# Substitutions in a nanobody designed against ureidoglycolate hydrolase

The target was ureidoglycolate hydrolase from Comamonadaceae.

Target sequence: MPALPTTHWLTVQPLTAESFAPFGQVIECKGHCSFPINGGTCQRYHDLAQPQLRAEGRIGMSLFHAQALPWNLPLQVLERHAYTSQAFVPMGQALPMLVVVAPADVPAYALQPPHVQAFLSDGQQGINLAPGTWHHPLRTLKEGTWLVVDRIAPPGSPVDCEEHDIGNWDLVCAR

Starting nanobody, numbered sequentially along the chain: DVQLVESGGGLVQPGGSLRLSCAASESLLSINDVAWYRQGPGEQRELVAVIARKGETHYADSVKGRFTISRDNAKNMVYLLMSNLRPEDTAVYYCNRLLRGPWGQGTQVTVSS

Predicted starting complex, target first:
């Protein structure tokens, strides 16, 4: 067997709408206009994220309950879903998540460590991944439940998930 | 694909120790994270411990200080040394690549007087 590969360190940025824009949308009040509704007792932050459906089926809501994994555990896989956006919104408590993504326009055979960007949510923010965006499966720093909004395919449909193993990159998020 | 097979389960008294083994079908250096999971009676499967190729480890809070995961790349083995066992550690234990299926048969650990 060859020698162990050199660790690739990935800088983690704060999750912001501007920096995340190539990959999807950030669901948050910060930086958005609102207007009063319900006689003034409520502020509506309108249309922050747009679910997309690119094949037969419907948009559904699911819950993901995930155990915590530490910040610096090596990253294992990137996956993507061609026919759906995919939203993740923390439920019930603040849940910081490590969002690791790569551009949708890079095919699996061309993926390399420099394509990968990492963001840390503040625990209040949700995201909506654009269709085809490469992402690491949900990595949460605190055990909890997320609302997930994505395509529900008709029974018998092909699985809409392309995976690319990146374990041999030894890719680790830097603190 | 690398196959990972669990062994070493058994019956043990509270306070006792047991070492579980996870044998890889080919070089363990070809994979990164290996994890032990467990599923108790009527419970969901939960992550117990993880070890990365370069030795970084992570433990569930319920087992910290009592369980030690280790990796012997020369022997293509991952181990879970379980110490100070409690009845609530009773479960089927599974070894797998982190975030990967499919699951093996597991190895039963029973902690009982």
């Amino acid at each position: 067997m060859p020698a162990l590969p050199t660790t690739h360190w990935l800088t983690v940025q704060p999750l912001t709408a501007e920096s995340f824009a190539p990959f999807g949308q950030v669901i948050e009040c910060k930086g958005h206009c609102s207007f009063p509704i319900n006689g003034g007792t409520c502020q509506r932050y309108h249309d922050l994220a747009q679910p997309q459906l690119r094949a037969e089926g419907r948009i559904g809501m699911s819950l993901f309950h995930a155990q915590a994994l530490p910040w610096n555990l090596p990253l294992q896989v990137l996956e993507r879903h061609a026919y759906t956006s995919q939203a993740f919104v923390p439920m019930g408590q603040a849940l910081p998540m490590l969002v690791v993504v790569a551009p949708a326009d890079v095919p699996a055979y061309a993926l390399q460590p420099p394509h990968v960007q990492a963001f840390l949510s503040d625990g209040q923010q949700g995201i909506n991944l654009a269709p085809g965006t490469w992402h690491h499966p949900l990595r949460t720093l605190k055990e909890g439940t997320w609302l997930v909004v994505d395509r529900i395919a008709p029974p018998g449909s092909p699985v809409d998930c392309e995976e690319h193993d990146i374990g041999n990159w030894d890719l680790v998020c830097a603190r | 694909d690398v196959q990972l097979v669990e062994s070493g389960g058994g019956l043990v008294q509270p306070g006792g120790s047991l070492r579980l083994s996870c044998a890889a079908s080919e070089s363990l250096l070809s994979i990164n994270d290996v994890a032990w999971y467990r599923q108790g009676p009527g419970e969901q499967r939960e992550l117990v411990a993880v070890i990365a190729r370069k030795g970084e480890t992570h433990y569930a809070d319920s087992v910290k200080g009592r369980f030690t995961i280790s990796r012997d790349n020369a022997k293509n083995m991952v181990y879970l040394l379980m110490s100070n066992l409690r009845p609530e550690d009773t479960a089927v234990y599974y070894c797998n690549r982190l975030l990967r299926g499919p699951w093996g048969q597991g190895t039963q650990v029973t902690v009982s007087s």

All structures and outcomes were computed rather than measured, with each effect judged by comparing the scores of predicted interfaces.

## L99W

In the starting design, the first baseline, CDR3 residue L99 rested against target Q76 and P137. The L99W mutant scored below it and was discarded. No reliable binding mode emerged, so contacts could not explain the decline.

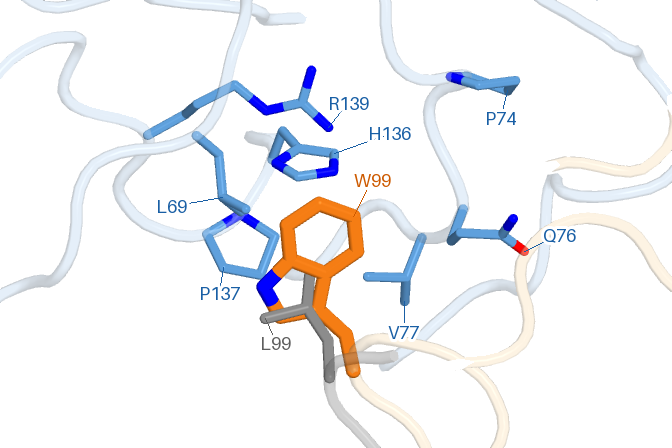
L99W near target Q76, H136 and P137, with the old side chain gray, the new one orange and target residues blue. Dashes in these pictures mark polar contacts in a single prediction; the description keeps to bonds found in a majority of the models.

## V50I and R53L

In CDR2, V50 contacted target L73, while R53 lay against target L4 and P5, hydrogen-bonded to the G167 backbone and formed a salt bridge with D170. The double mutant came out behind in the prediction. Its placement was uncertain, and neither substitution could be singled out.

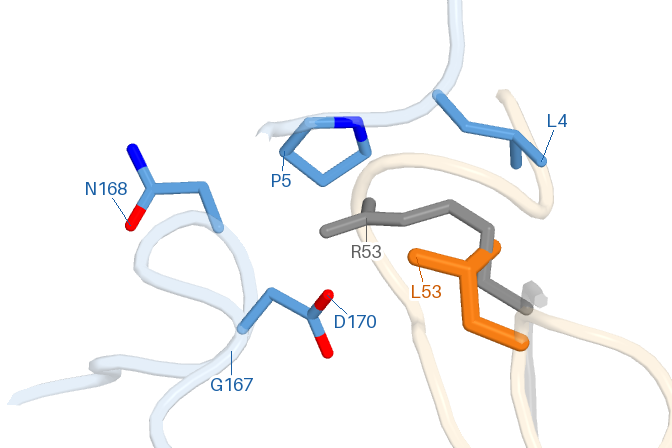
R53L beside target L4, P5, G167 and D170.

## S30I and K54G

Binder S30 had no consistent partner, whereas K54 touched target L4 and hydrogen-bonded to T7 and the P5 backbone. This mutant was far inferior by the score and lacked a dependable pose. Glycine removes lysine's reach and loosens the backbone, a plausible cause, although S30I may have contributed.

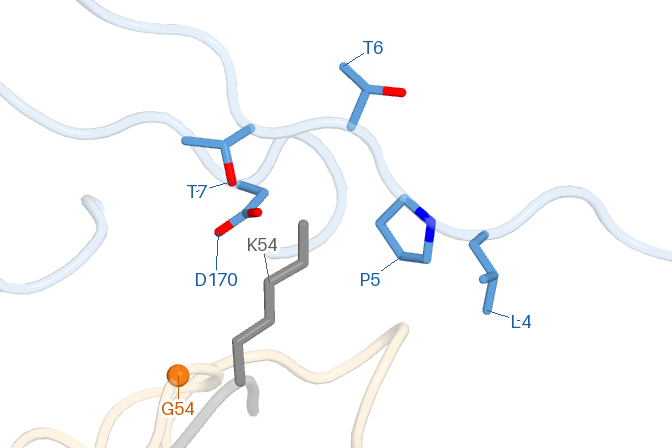
K54G with target L4, P5 and T7.

## D33N and L99W

CDR1 residue D33 lay against target Q76 and hydrogen-bonded to it, and binder L99 touched target Q76 and P137. Together, the substitutions were predicted to make binding much tighter, and the mutant became the baseline.

N33 hydrogen-bonded to the target P74 backbone and engaged Q76 through both its side chain and backbone. W99 covered target L69, Q76, H136 and P137. Because L99W alone had scored below the start, D33N made the difference in the presence of tryptophan. Unlike aspartate, asparagine can donate a hydrogen bond to a backbone carbonyl, which may have seated the binder so that the indole fitted. D33N alone was not tested.

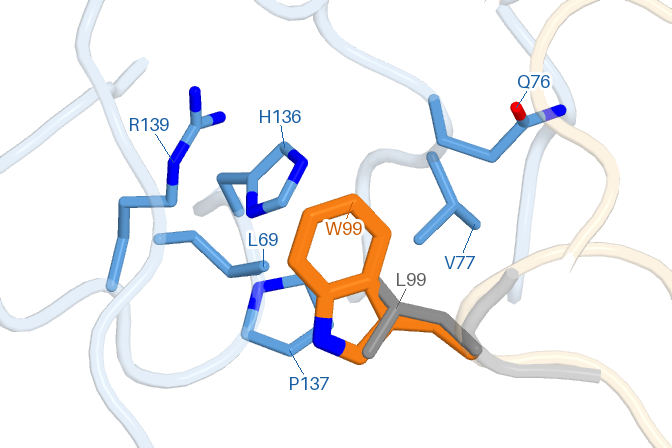
L99W among target L69, Q76, H136 and P137.

## S30L

S30 in CDR1 still made no lasting target contact. Leucine scored about level with the baseline and was not kept. It only grazed target N168, probably burying too little surface to matter.

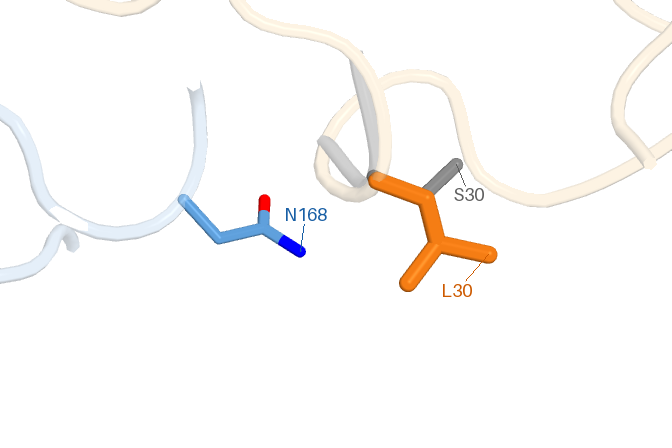
S30L next to target N168.

## N33H and H58K

Binder N33 hydrogen-bonded to target P74 and Q76, and H58 in CDR2 leaned on target L69 and P70. The mutant fell far behind in the prediction and could not be placed reliably. An imidazole may not reproduce the amide's bonding geometry, and lysine lacks histidine's flat packing face, but these effects were not separated.

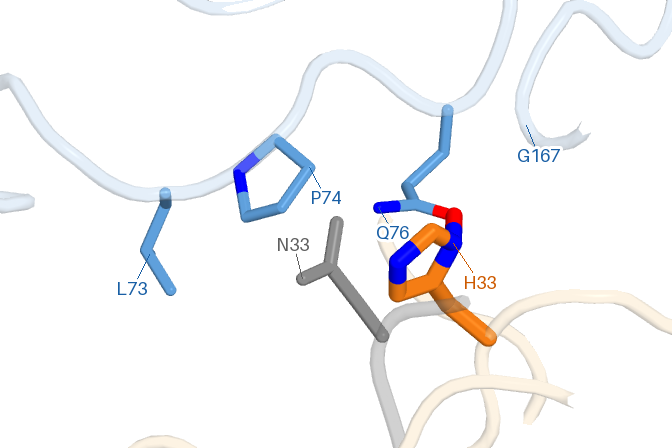
N33H near target L73, P74 and Q76.

## R97P and R100E

Both CDR3 arginines formed salt bridges to an acidic target strand, R97 with D165 and R100 with E163 and D165. Replacing them was expected to reduce affinity greatly. No trustworthy complex was obtained. Charge was a likely factor, since both cations vanished and glutamate would face other carboxylates; proline may also have distorted the loop.

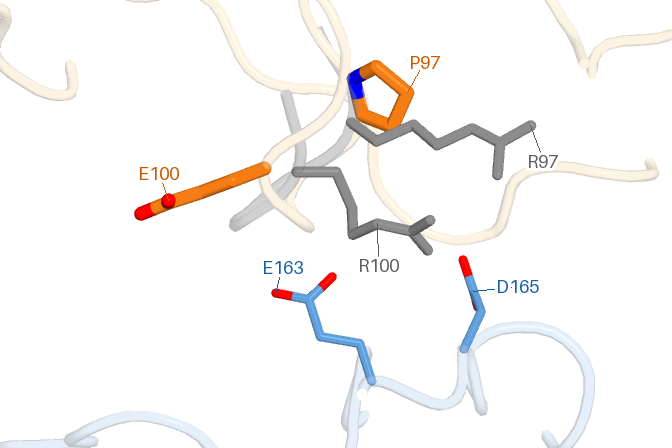
R97P and R100E opposite target E163 and D165, with the mutant superimposed on the earlier design's pose.

## N33Y

This substitution removed only the binder amide that bonded to target Q76 and the P74 backbone. The mutant scored far below the baseline, with no well-defined binding mode. A large aromatic ring probably could not fit a site suited to a short hydrogen-bonding side chain.

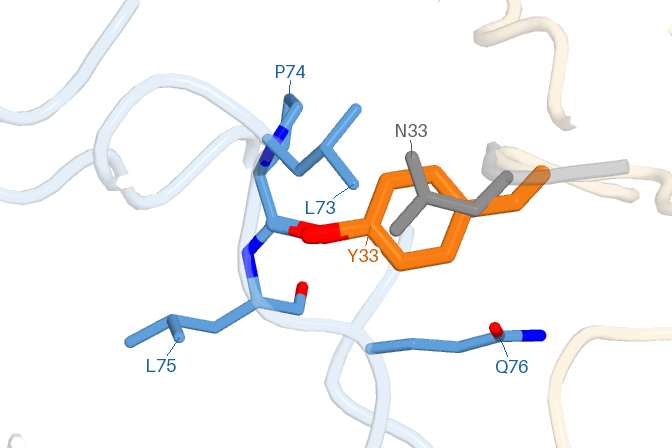
N33Y alongside target L73, P74, L75 and Q76.

## R53L and K54L

Binder R53 contacted target L4 and P5 and paired with D170; binder K54 touched target L4 and hydrogen-bonded to P5 and T7. The double leucine mutant was predicted to bind more weakly. Both leucines preserved the nonpolar contacts, but the salt bridge and hydrogen bonds disappeared, suggesting that this loop needed a polar anchor from at least one position.

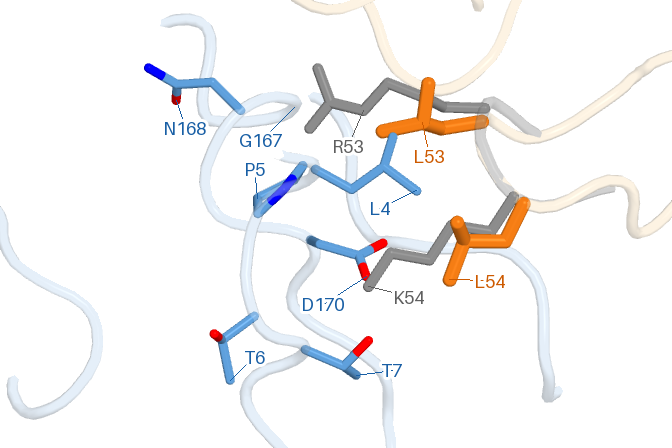
R53L and K54L with target L4, P5, T7 and D170.

## T57N and L98R

T57 in CDR2 had no stable partner, and L98 in CDR3 merely brushed target L69 and Q76. The score was essentially unchanged, so the baseline stood. N57 and R98 made marginal contact with target P70 and E163, respectively. Binder N33 gained packing against target L73, but W99 lost its contact with target Q76 and R100 its bridge to target D165. These changes may have offset one another.

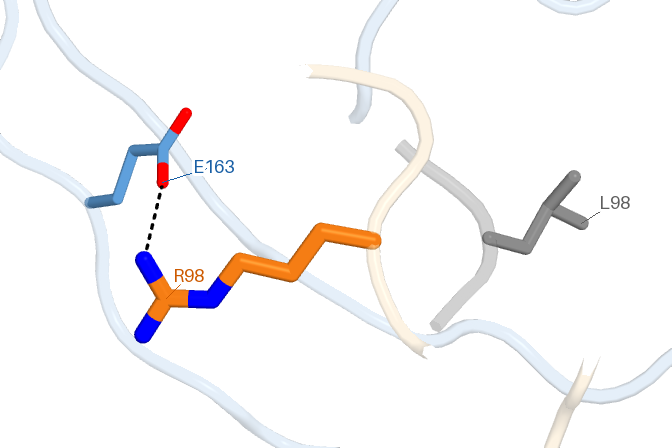
L98R near target E163, with the old binder superimposed on the new pose.

## N32R and V50I

CDR1 residue N32 sat against target P74 and G167, hydrogen-bonding to the G167 backbone and D170; binder V50 touched target L73. By the score, the mutant was markedly inferior, and its position was unresolved. Arginine may have been too long for this site, although V50I, also present in an earlier lower-scoring mutant, could share responsibility.

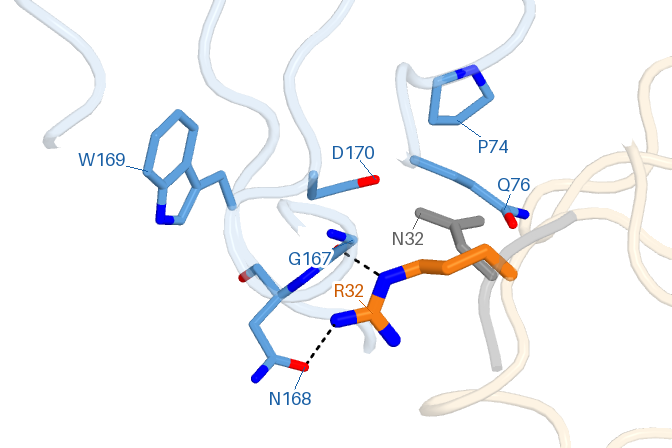
N32R among target P74, G167 and D170.

## L29F and A52W

Binder L29 contacted target P2, and binder A52 contacted target P74. This pair of substitutions came out behind in the prediction. F29 spread over target M1, P2 and L4, and W52 over target L73 and P74. However, binder N32 lost its packing against target P74 and its bond to D170, and binder N33 lost its bond to the P74 backbone. The added bulk apparently disturbed more valuable CDR1 interactions.

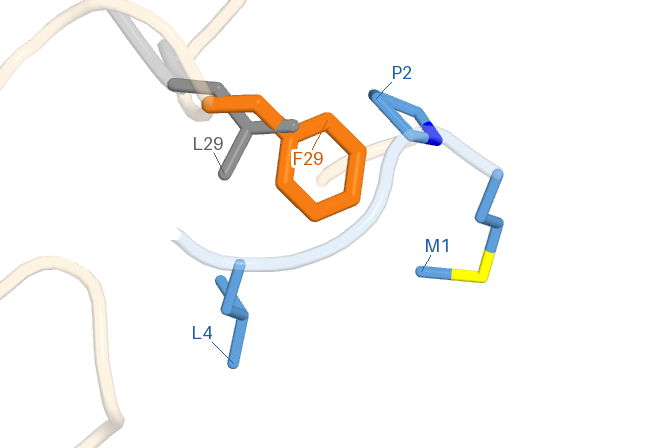
L29F beside target M1, P2 and L4.

## A52Y

Tyrosine replaced the CDR2 alanine whose methyl group met target P74. Binding was predicted to be much weaker, and no credible pose resulted. As with A52W, the likely problem was too little room for a ring.

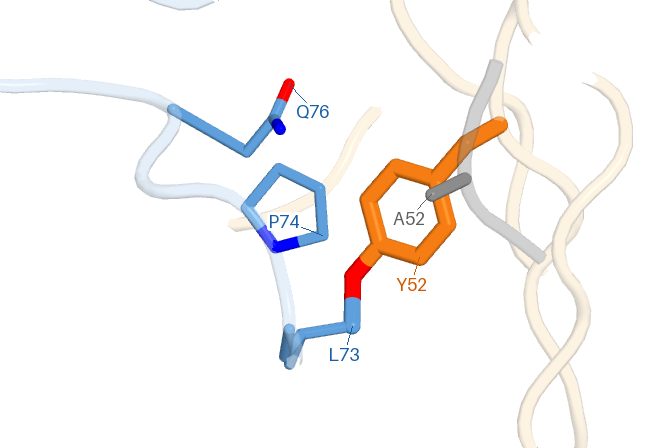
A52Y near target L73, P74 and Q76.

## L29A and R53S

Binder L29 touched target P2, while R53 lay along target L4 and P5 and bridged to D170. The mutant scored above the baseline, and both substitutions were carried forward.

A29 now contacted target L4, and S53 only skimmed target L4 and D170. Binder K54 took over the salt bridge to D170, and the backbone of binder I31 gained a hydrogen bond to target Q76. Smaller side chains may have let neighboring residues settle more favorably, although neither substitution was tested alone.

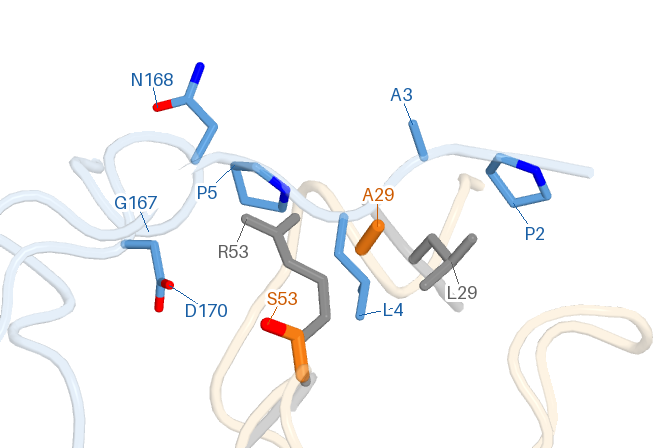
L29A and R53S with target P2, L4, P5 and D170.

## S27G and N32S

Binder S27 scarcely reached target P2, whereas N32 contacted target P74 and G167 and hydrogen-bonded to G167 and D170. The substitutions were expected to reduce affinity sharply. G27 had no regular partner. S32 still touched target G167 but hydrogen-bonded to Q76 instead. The backbones of binder L47 and L98 gained bonds to target Q67 and Q76, respectively, while binder I31 lost its bond to Q76. Serine was probably too short to link G167 and D170, though added flexibility from glycine could also have mattered.

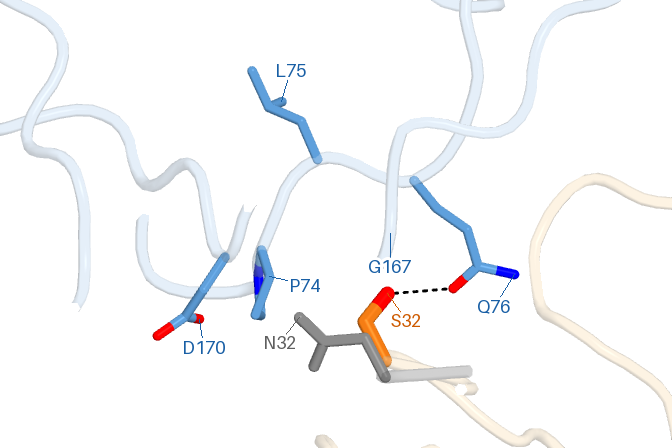
N32S among target P74, Q76, G167 and D170.

## E56Q

CDR2 residue E56 lay against target N72 and hydrogen-bonded to it. The glutamine mutant came out ahead in the prediction and was adopted. Q56 kept the packing but bonded to the N72 backbone, plausibly because its amide can donate to a carbonyl, which a carboxylate cannot.

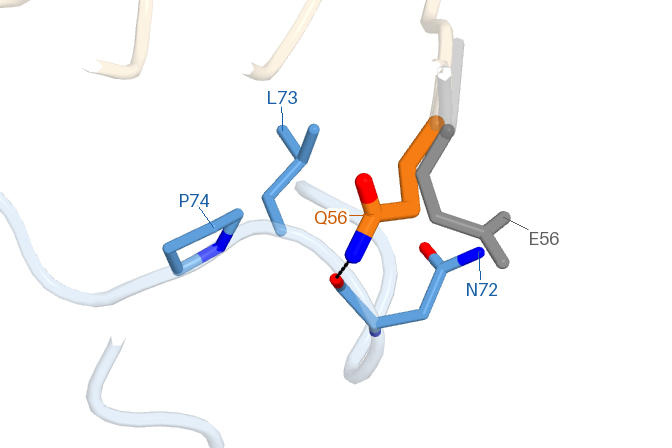
E56Q beside target N72, L73 and P74.

## L29A, D33N, R53S, E56Q and L99W combined

The best design carried these five substitutions and was far superior to the starting nanobody by the score, with a confidently predicted interface.

Final sequence: DVQLVESGGGLVQPGGSLRLSCAASESLASINNVAWYRQGPGEQRELVAVIASKGQTHYADSVKGRFTISRDNAKNMVYLLMSNLRPEDTAVYYCNRLWRGPWGQGTQVTVSS

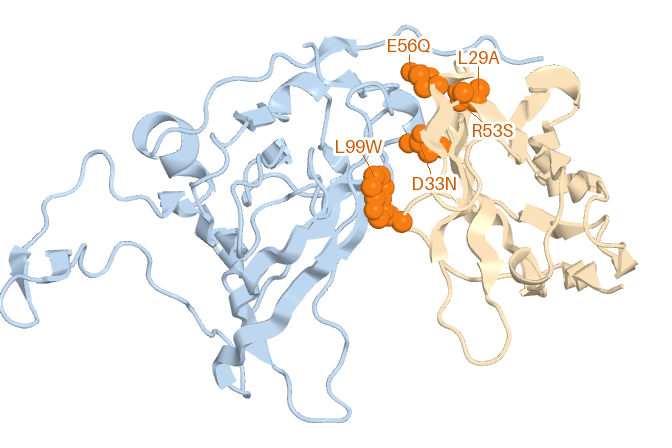
The whole final complex, with the target pale blue, the binder pale orange and side chains that differ from the start as orange spheres.

The predictions favored compact amides at binder positions 32 and 33, bonding to target P74, Q76, G167 and D170, and glutamine at 56 for the target N72 backbone. The best design met the target's acids with cations: R97 and R100 faced the E163/D165 strand, and K54 reached D170 while bonding to P5 and T7. Its packing came from V50, A52 and H58 along the target's L69–P74 loop, and from W99, which scored well only alongside N33. Small residues at 29 and 53 were favored as a pair.

The predictions disfavored rings at binder positions 33 and 52. Mutants that replaced N32, V50, K54, H58 or the CDR3 arginines also scored lower, although that evidence came only from paired substitutions. Overall, the modelled target rewarded well-placed hydrogen bonds, often to its backbone, more than added bulk.